Engineer: The target is a DUF736 domain-containing protein from Alphaproteobacteria: MKIGTFTKTDDGTFTGRIATLNLTADLIFQPAGDKTNDKAPDFRVVSANTNAECGAGWHEMSRNNKPYISVKIDDPSFAYPIWAALTRDDSGELSLYWDRPKAKRNDPSDTADQGETL

The starting nanobody, numbered sequentially along its chain, is: QVQLQESGGGLVQAGGSLRLSCTASGRTINLNVMGWFRQAPGKEREFVATVISILNDLDYADSVKGRFTISRDNAKNTVYLQMNSLKPEDTAVYYCAADISLRAKGAEDFAYWGQGTQVTVSS

The two are predicted to dock like this:
Amino acid sequence: MKIGTFTKTDDGTFTGRIATLNLTADLIFQPAGDKTNDKAPDFRVVSANTNAECGAGWHEMSRNNKPYISVKIDDPSFAYPIWAALTRDDSGELSLYWDRPKAKRNDPSDTADQGETL
Amino acid sequence: QVQLQESGGGLVQAGGSLRLSCTASGRTINLNVMGWFRQAPGKEREFVATVISILNDLDYADSVKGRFTISRDNAKNTVYLQMNSLKPEDTAVYYCAADISLRAKGAEDFAYWGQGTQVTVSS
């Protein structure tokens, strides 16, 4: 699902906003400078709200030769880091996408929000 | 905890086909990358194929390109490996793997693993 919209500036910085039901953040993807290895991030992710560094970004190329940026965002309040993909849609808008590919429950009677009864 | 369960392995003649399935179950987390690795006796575990869920981005080892197809059914939370034109050198234990990181590529990057399913290709 789309969780944010971004704009690229001439210096290669991306600025934009995440807006979900419970998460609102203004973010800046700052170029990290020259890489010393292929695993180093291409971007630092900074909160415009707090000036905190809260993640990293990497240039990626899909198998269909479509460029995107893989984005990691993390916070002590998250159970897991948020991974999202920044890509240009057909209209030319830069959109940040997130998805929750869920594990299937092992047993219909297993504990979920259906209660703890057996 | 997340559990990965493979199925569809077995014995098949060279030139034949098999379809492997892997279903993720247990507590819900974002498994952004799912894929397949394999290990033949006396060899190291090797990459076969991956799919990134957000972008449906697919990657294959050169040795299986054009013969194997990975796909994902998000409604069933299942990843498939369609293996066509099987060769004796495809004989291995096939492992399903998954991770939350979009950067997971090598075996060391994956946090979740299945128990494996044997694929044997007879000549």
């Amino acid at each position: 699902m789309k969780i944010g919209t971004f704009t690229k500036t001439d210096d290669g910085t991306f600025t934009g906003r995440i807006a979900t039901l419970n998460l609102t953040a203004d973010l800046i993807f700052q170029p990290a400078g020259d890489k010393t290895n292929d695993k180093a991030p291409d971007f630092r992710v900074v909160s415009a709200n707090t000036n905190a560094e809260c993640g990293a970004g990497w240039h990626e190329m899909s198998r269909n030769n479509k460029p995107y940026i893989s984005v990691k965002i993390d916070d002590p309040s998250f159970a897991y880091p948020i991974w999202a993909a920044l890509t240009r849609d057909d209209s030319g808008e830069l959109s940040l996408y997130w998805d929750r590919p869920k594990a299937k429950r092992n047993d219909p009677s297993d504990t979920a929000d259906q209660g703890e009864t057996l | 905890q997340v559990q990965l369960q493979e199925s569809g392995g077995g014995l098949v003649q060279a030139g034949g086909s098999l379809r492997l399935s892997c279903t993720a179950s247990g507590r819900t987390i974002n498994l952004n990358v799912m894929g397949w690795f394999r290990q033949a006796p006396g060899k190291e575990r090797e990459f076969v194929a991956t799919v990134i869920s957000i972008l449906n981005d697919l990657d294959y080892a050169d040795s299986v390109k054009g013969r194997f197809t990975i796909s994902r059914d998000n409604a069933k939370n299942t990843v498939y490996l369609q293996m066509n034109s099987l060769k004796p050198e495809d004989t291995a234990v096939y492992y399903c793997a998954a991770d939350i990181s979009l950067r997971a590529k090598g075996a060391e990057d994956f946090a979740y693993w299945g128990q494996g399913t044997q694929v044997t290709v007879s000549s």

Analyst: All structures and binding outcomes here are predictions, with no experiment behind them.

Engineer: What does G26N/I29F/I52L/I100V do to the starting design?

Analyst: Predicted binding is reduced. In CDR1, G26 forms a backbone hydrogen bond with target K104 that N26 loses, perhaps because glycine allows a backbone shape that asparagine disfavors. F29 still lies against target Y80, and positions 52 and 100 remain peripheral. The starting design stays the reference.

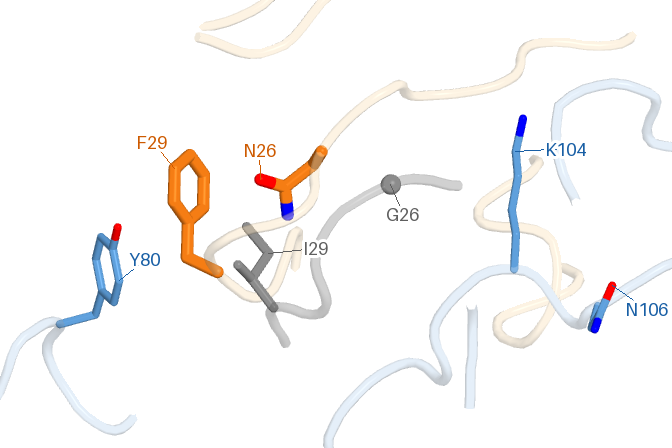
I29F and G26N near target Y80, K104 and N106, with old side chains gray, new ones orange and target residues blue. Throughout, dashed lines are the polar contacts of just the one model drawn; some don't hold up in repeat predictions, and the text doesn't count them.

Engineer: How does S53L/N56G/I100P/A111D compare?

Analyst: The predicted effect is negative. CDR2 loses the contacts of S53 with target P101 and I54 with target Y97, and the nanobody shifts. Proline might distort CDR3 at position 100, but the mutations cannot be separated.

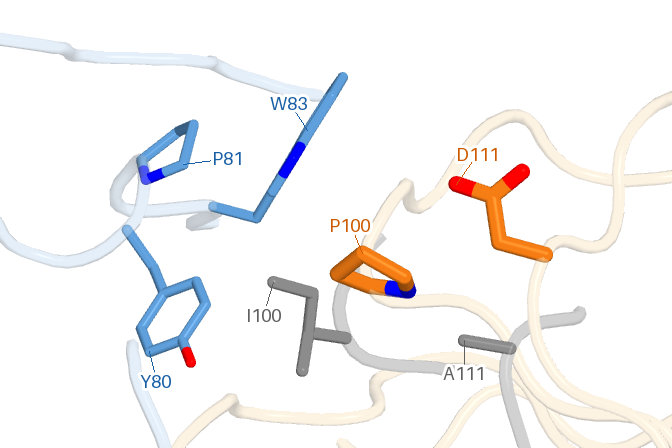
I100P and A111D with target Y80, P81 and W83.

Engineer: And G26L/L31F/I100V/S101G?

Analyst: It is predicted to destabilize the complex severely, leaving no reliable binding mode. In the reference, G26 bonds to the backbone of target K104, and S101 in CDR3 rests against target W83. Glycine at 101 removes that side chain and could loosen the loop.

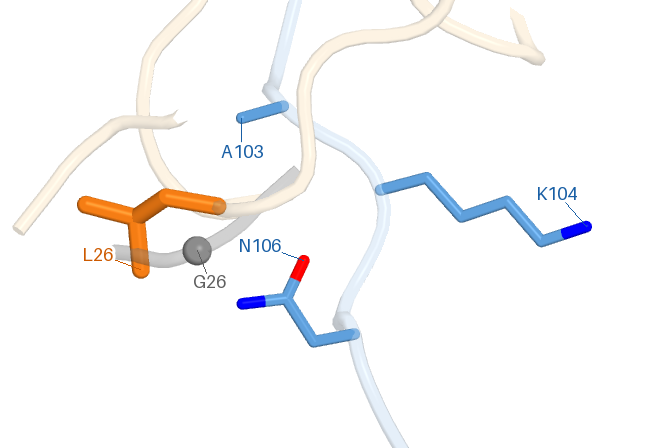
G26L overlaid on the reference pose, near target A103, K104 and N106.

Engineer: What about I29R/S101G?

Analyst: Predicted binding is sharply reduced, and the placement is again uncertain. Arginine puts a charge where hydrophobic I29 meets target Y80. S101G is shared with the previous mutant, which makes it a suspect without isolating it.

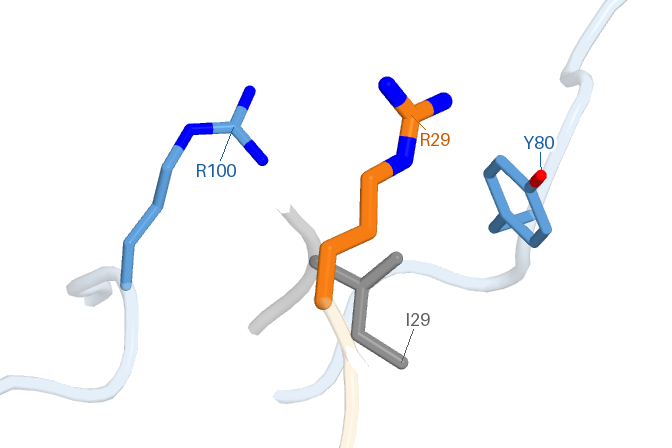
I29R with target Y80 and R100.

Engineer: What happens with S53H/K105R?

Analyst: This pair is predicted to stabilize the complex and becomes the reference. Position 53 moves its contact from target P101 to D99. In CDR3, K105 only grazes target E60, whereas R105 forms a salt bridge with it. Arginine's broad guanidinium group plausibly meets that carboxylate more easily, alongside the binder's R103.

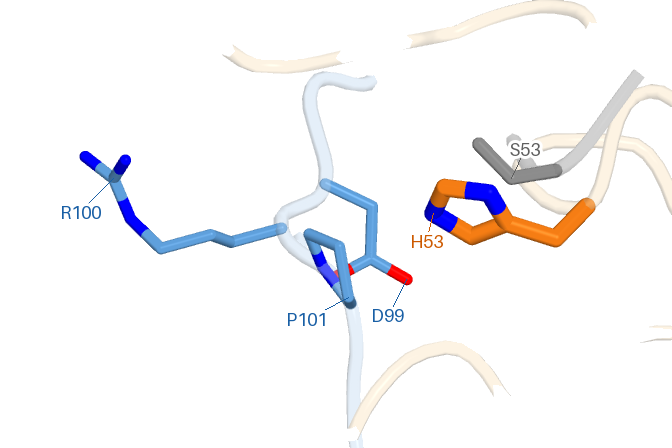
S53H with target D99, R100 and P101.

Engineer: On that background, what does N30K/L55F/D57N/S101H do?

Analyst: The predicted effect is strongly negative, with no dependable pose. All of these are contact positions. N30 hydrogen-bonds to the backbone of target D99, L55 sits on target Y68 and A85, D57 bonds to the backbone of target R63, and S101 touches target W83. Any of the substitutions could be responsible.

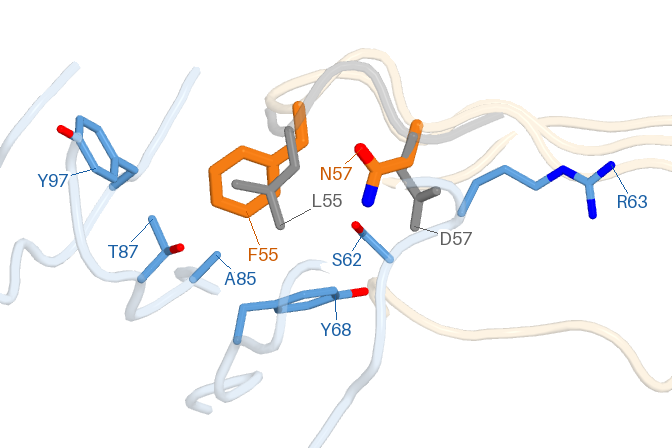
L55F and D57N overlaid on the reference pose, near target S62, R63, Y68 and A85.

Engineer: And I54L/L55F/L58T/I100E?

Analyst: Predicted binding is reduced, although CDR2 touches more of the target. L54 extends from target Y97 to A85, W98 and D99, and F55 adds target T87. However, binder N30 loses its hydrogen bond to target D99, and E100 brings a charge near the target's aromatic Y80 and W83. Either cost might outweigh the extra packing.

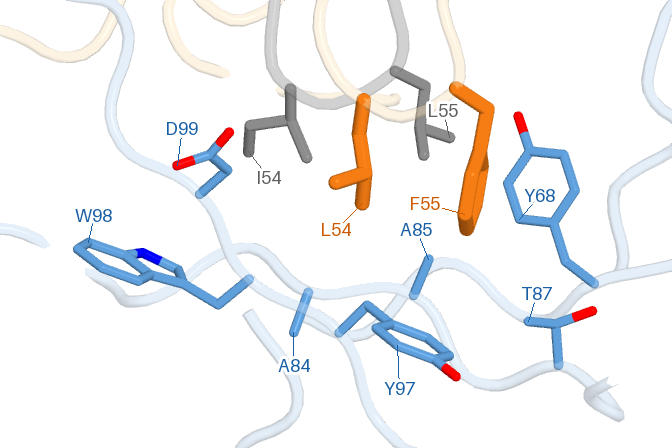
I54L and L55F with target Y68, A85, T87, Y97, W98 and D99.

Engineer: How does I52H/S101W fare?

Analyst: It is predicted to destabilize the complex greatly, and no clear pose emerges. I52 only brushes target Y68, while S101 lies directly against target W83. Tryptophan may be too large there, though histidine at 52 could also disturb CDR2.

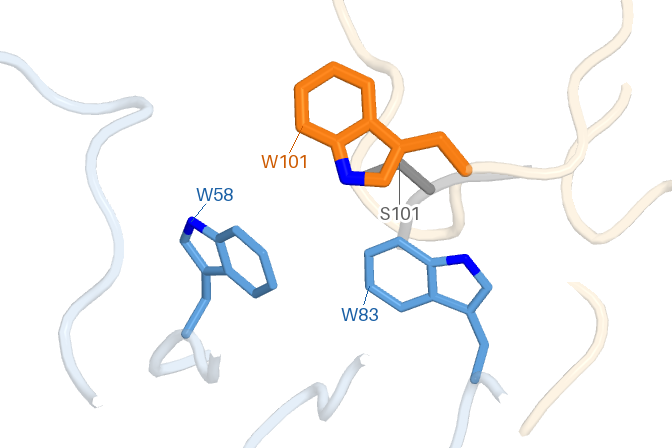
S101W with target W58 and W83.

Engineer: What about R27Y/I29L/N30A/N32T, all in CDR1?

Analyst: Predicted binding is greatly reduced, with the orientation unresolved. Alanine cannot make the side-chain hydrogen bond that N30 offers the backbone of target D99. That is a plausible cause, but the contact at target Y80 also changes from isoleucine to leucine.

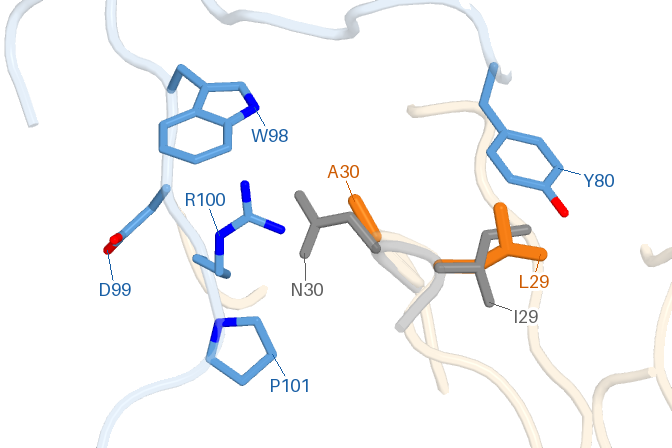
N30A and I29L overlaid on the reference pose, near target Y80, D99, R100 and P101.

Engineer: What does M34S/H53S give?

Analyst: Predicted binding is essentially unchanged, so the reference stays. Position 34 makes no lasting target contact, and S53 only skims target D99, where histidine packs. This suggests that K105R supplies much of the earlier gain, although M34S clouds the comparison.

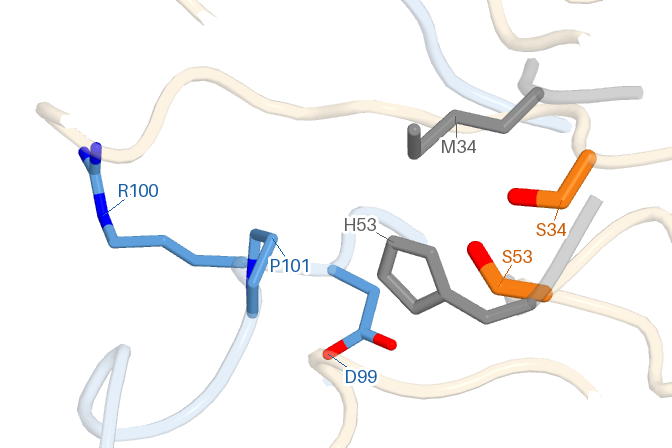
H53S and M34S with target D99, R100 and P101.

Engineer: And T28S/N30S?

Analyst: The predicted effect is about neutral, and neither mutation is kept. S30 gives up packing on target R100 and P101 but retains the hydrogen bond to the D99 backbone, while binder H53 gains a bond to D99. S28 stays marginal. A small polar side chain seems sufficient at position 30.

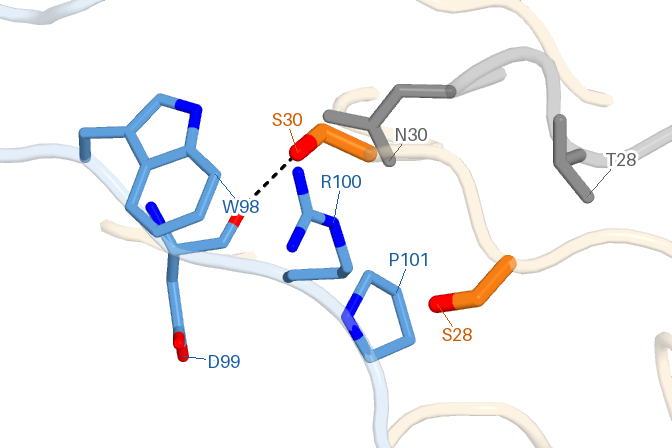
N30S and T28S with target W98, D99, R100 and P101.

Engineer: How about T28D/D59W?

Analyst: Predicted binding is improved, making this the new reference. In CDR2, D59 trades its salt bridge with target R63 for tryptophan packing on S62 and R63. An indole ring can cover arginine's long side chain, which may be worth more than an exposed ion pair. D28 only grazes target R100, but its negative charge could contribute too.

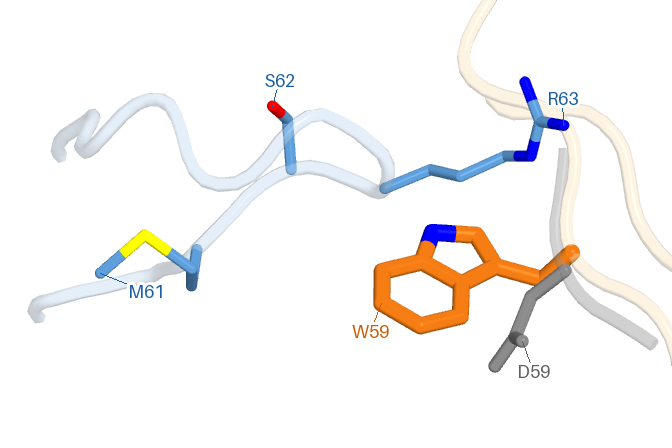
D59W with target M61, S62 and R63.

Engineer: What follows from D28N/R105H?

Analyst: The predicted effect is large and negative. Histidine, shorter and mostly uncharged, loses the salt bridge from R105 to target E60. N28 keeps the light contact with target R100 but has no charge. The lost bridge is the more evident explanation, though both mutations remove a charge complementary to the target.

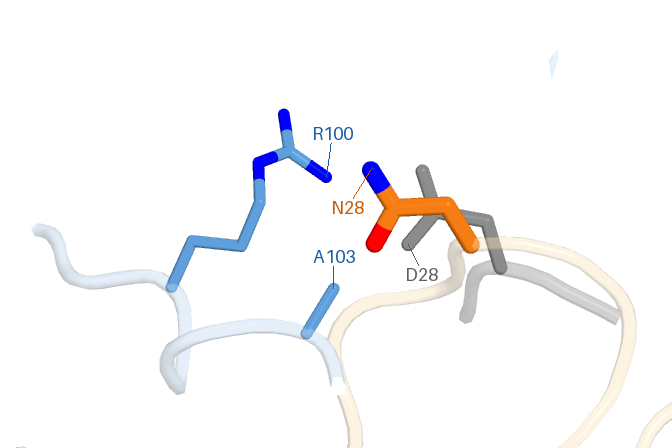
D28N with target R100 and A103.

Engineer: And I52F/S101L/L102F/R103F?

Analyst: This mutant is predicted to destabilize the complex severely and has no trustworthy pose. In the reference CDR3, L102 fits against target S70, W83 and A84, while R103 lies on target W58 and W83 and pairs with E60. Phenylalanine cannot replace that salt bridge, and the added bulk at 101 and 102 may crowd the surface.

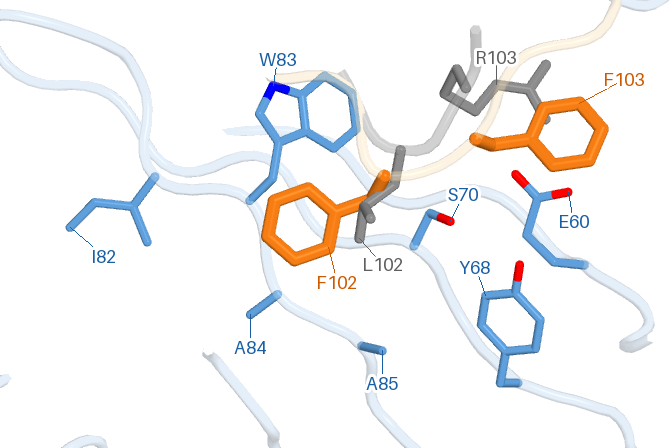
R103F and L102F overlaid on the reference pose, near target E60, S70, W83 and A84.

Engineer: What does N30Y/H53P do?

Analyst: Predicted binding is sharply reduced, with no settled placement. Tyrosine is probably too long to reproduce N30's bond to the backbone of target D99. Proline replaces a histidine that touches target P101 in this reference, and it may also bend CDR2.

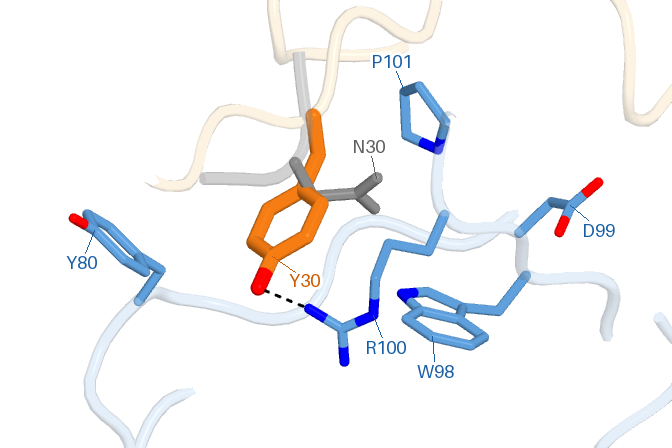
N30Y with target Y80, W98, D99, R100 and P101.

Engineer: What about I29V/V33T/I54V/G106E?

Analyst: The predicted effect is positive, and this mutant becomes the reference. V29 keeps the contact with target Y80. V54, although smaller than isoleucine, reaches target W98 and D99 as well as Y97, perhaps by letting CDR2 sit closer. Binder R103 gains target S70, and the backbone bond to target K102 passes from framework N74 to A75. T33 and E106 make no lasting target contacts, so any role they have is unexplained.

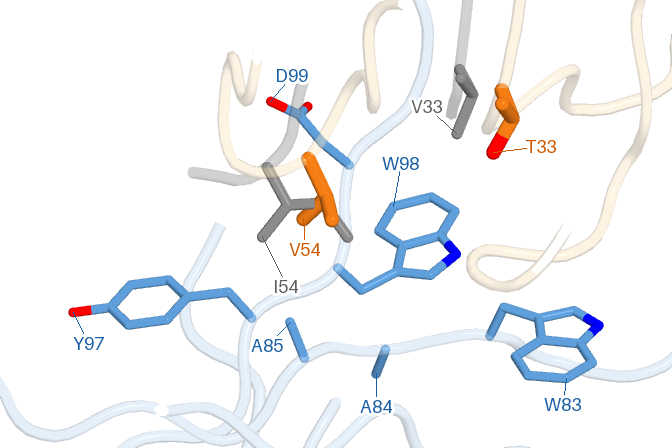
I54V and V33T with target W83, A85, Y97, W98 and D99.

Engineer: And N32P/H53S on that design?

Analyst: Predicted binding is greatly reduced. P32 loses the light contacts of N32 with target W83 and D99, while S53 exchanges packing on target P101 for a hydrogen bond to D99. Binder W59 slides from target R63 to M61, and L102 leaves target S70. Since H53S is tolerated in an earlier mutant, proline distorting CDR1 is the likelier cause.

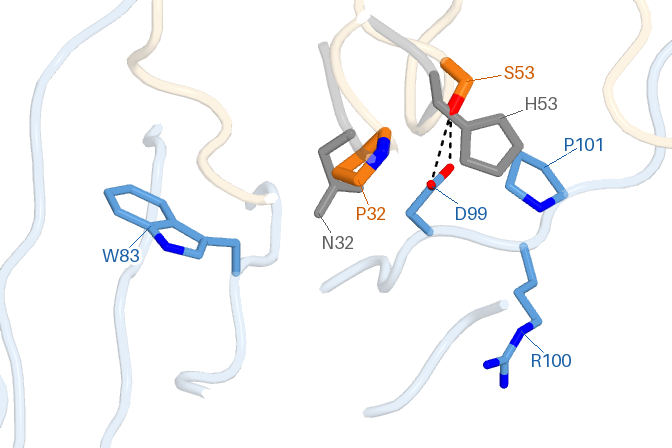
H53S and N32P with target W83, D99, R100 and P101.

Engineer: How does N32I/I100F/S101K/L102I come out?

Analyst: It is predicted to destabilize the complex strongly, with no credible pose. Lysine puts a long, charged side chain against target W83. Isoleucine branches closer to the backbone than L102 and may fit poorly against target S70, W83, A84 and A85. Positions 32 and 100 have only light contacts beforehand, and their share is unclear.

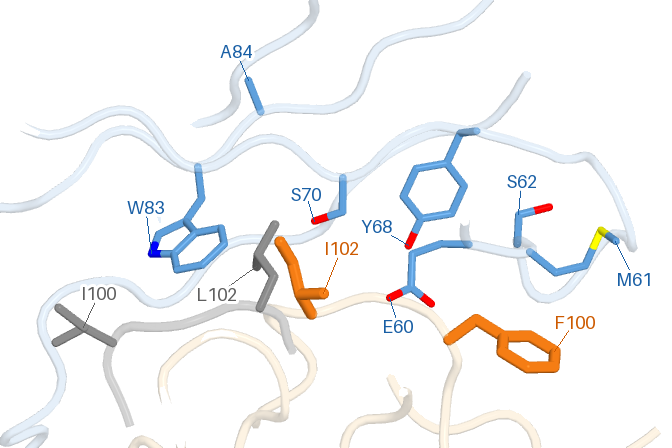
L102I and I100F with target Y68, S70, W83 and A84.

Engineer: Which design is best overall?

Analyst: The one carrying T28D/I29V/V33T/S53H/I54V/D59W/K105R/G106E. Its predicted binding is much improved over the start, although the modelled interface is only moderately certain. Its sequence is: QVQLQESGGGLVQAGGSLRLSCTASGRDVNLNTMGWFRQAPGKEREFVATVIHVLNDLWYADSVKGRFTISRDNAKNTVYLQMNSLKPEDTAVYYCAADISLRAREAEDFAYWGQGTQVTVSS

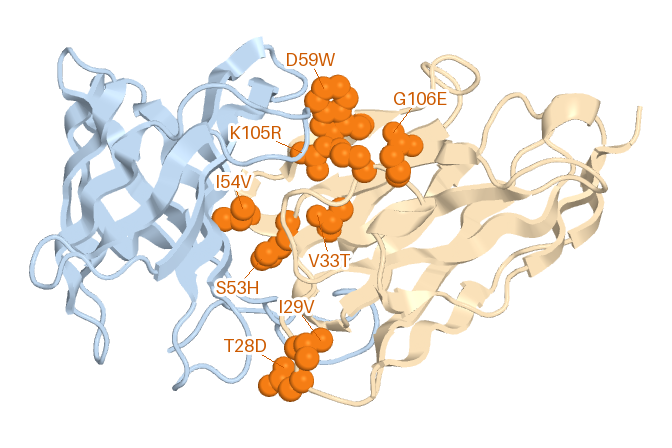
The final complex, with the target pale blue, the binder pale orange and side chains that differ from the start as orange spheres.

Engineer: What does this target want from a binder?

Analyst: In CDR3, the predictions favor serine at 101 and leucine at 102 against target W83 and its neighbors, with arginines at 103 and 105 pairing with target E60. In CDR2, they favor compact hydrophobic residues, V54 on target Y97 and W98 and L55 on Y68 and A85, with D57 and an aromatic W59 at target S62 and R63. In CDR1, they favor an aliphatic residue at 29 against target Y80, and asparagine or serine at 30 to bond with the D99 backbone.

They disfavor replacing S101, since every such mutant loses its pose, as well as removing the positive charges facing target E60, placing lysine, alanine or tyrosine at 30, and introducing proline at 32, 53 or 100. Every mutant combines several changes, so these preferences remain inferences about individual positions.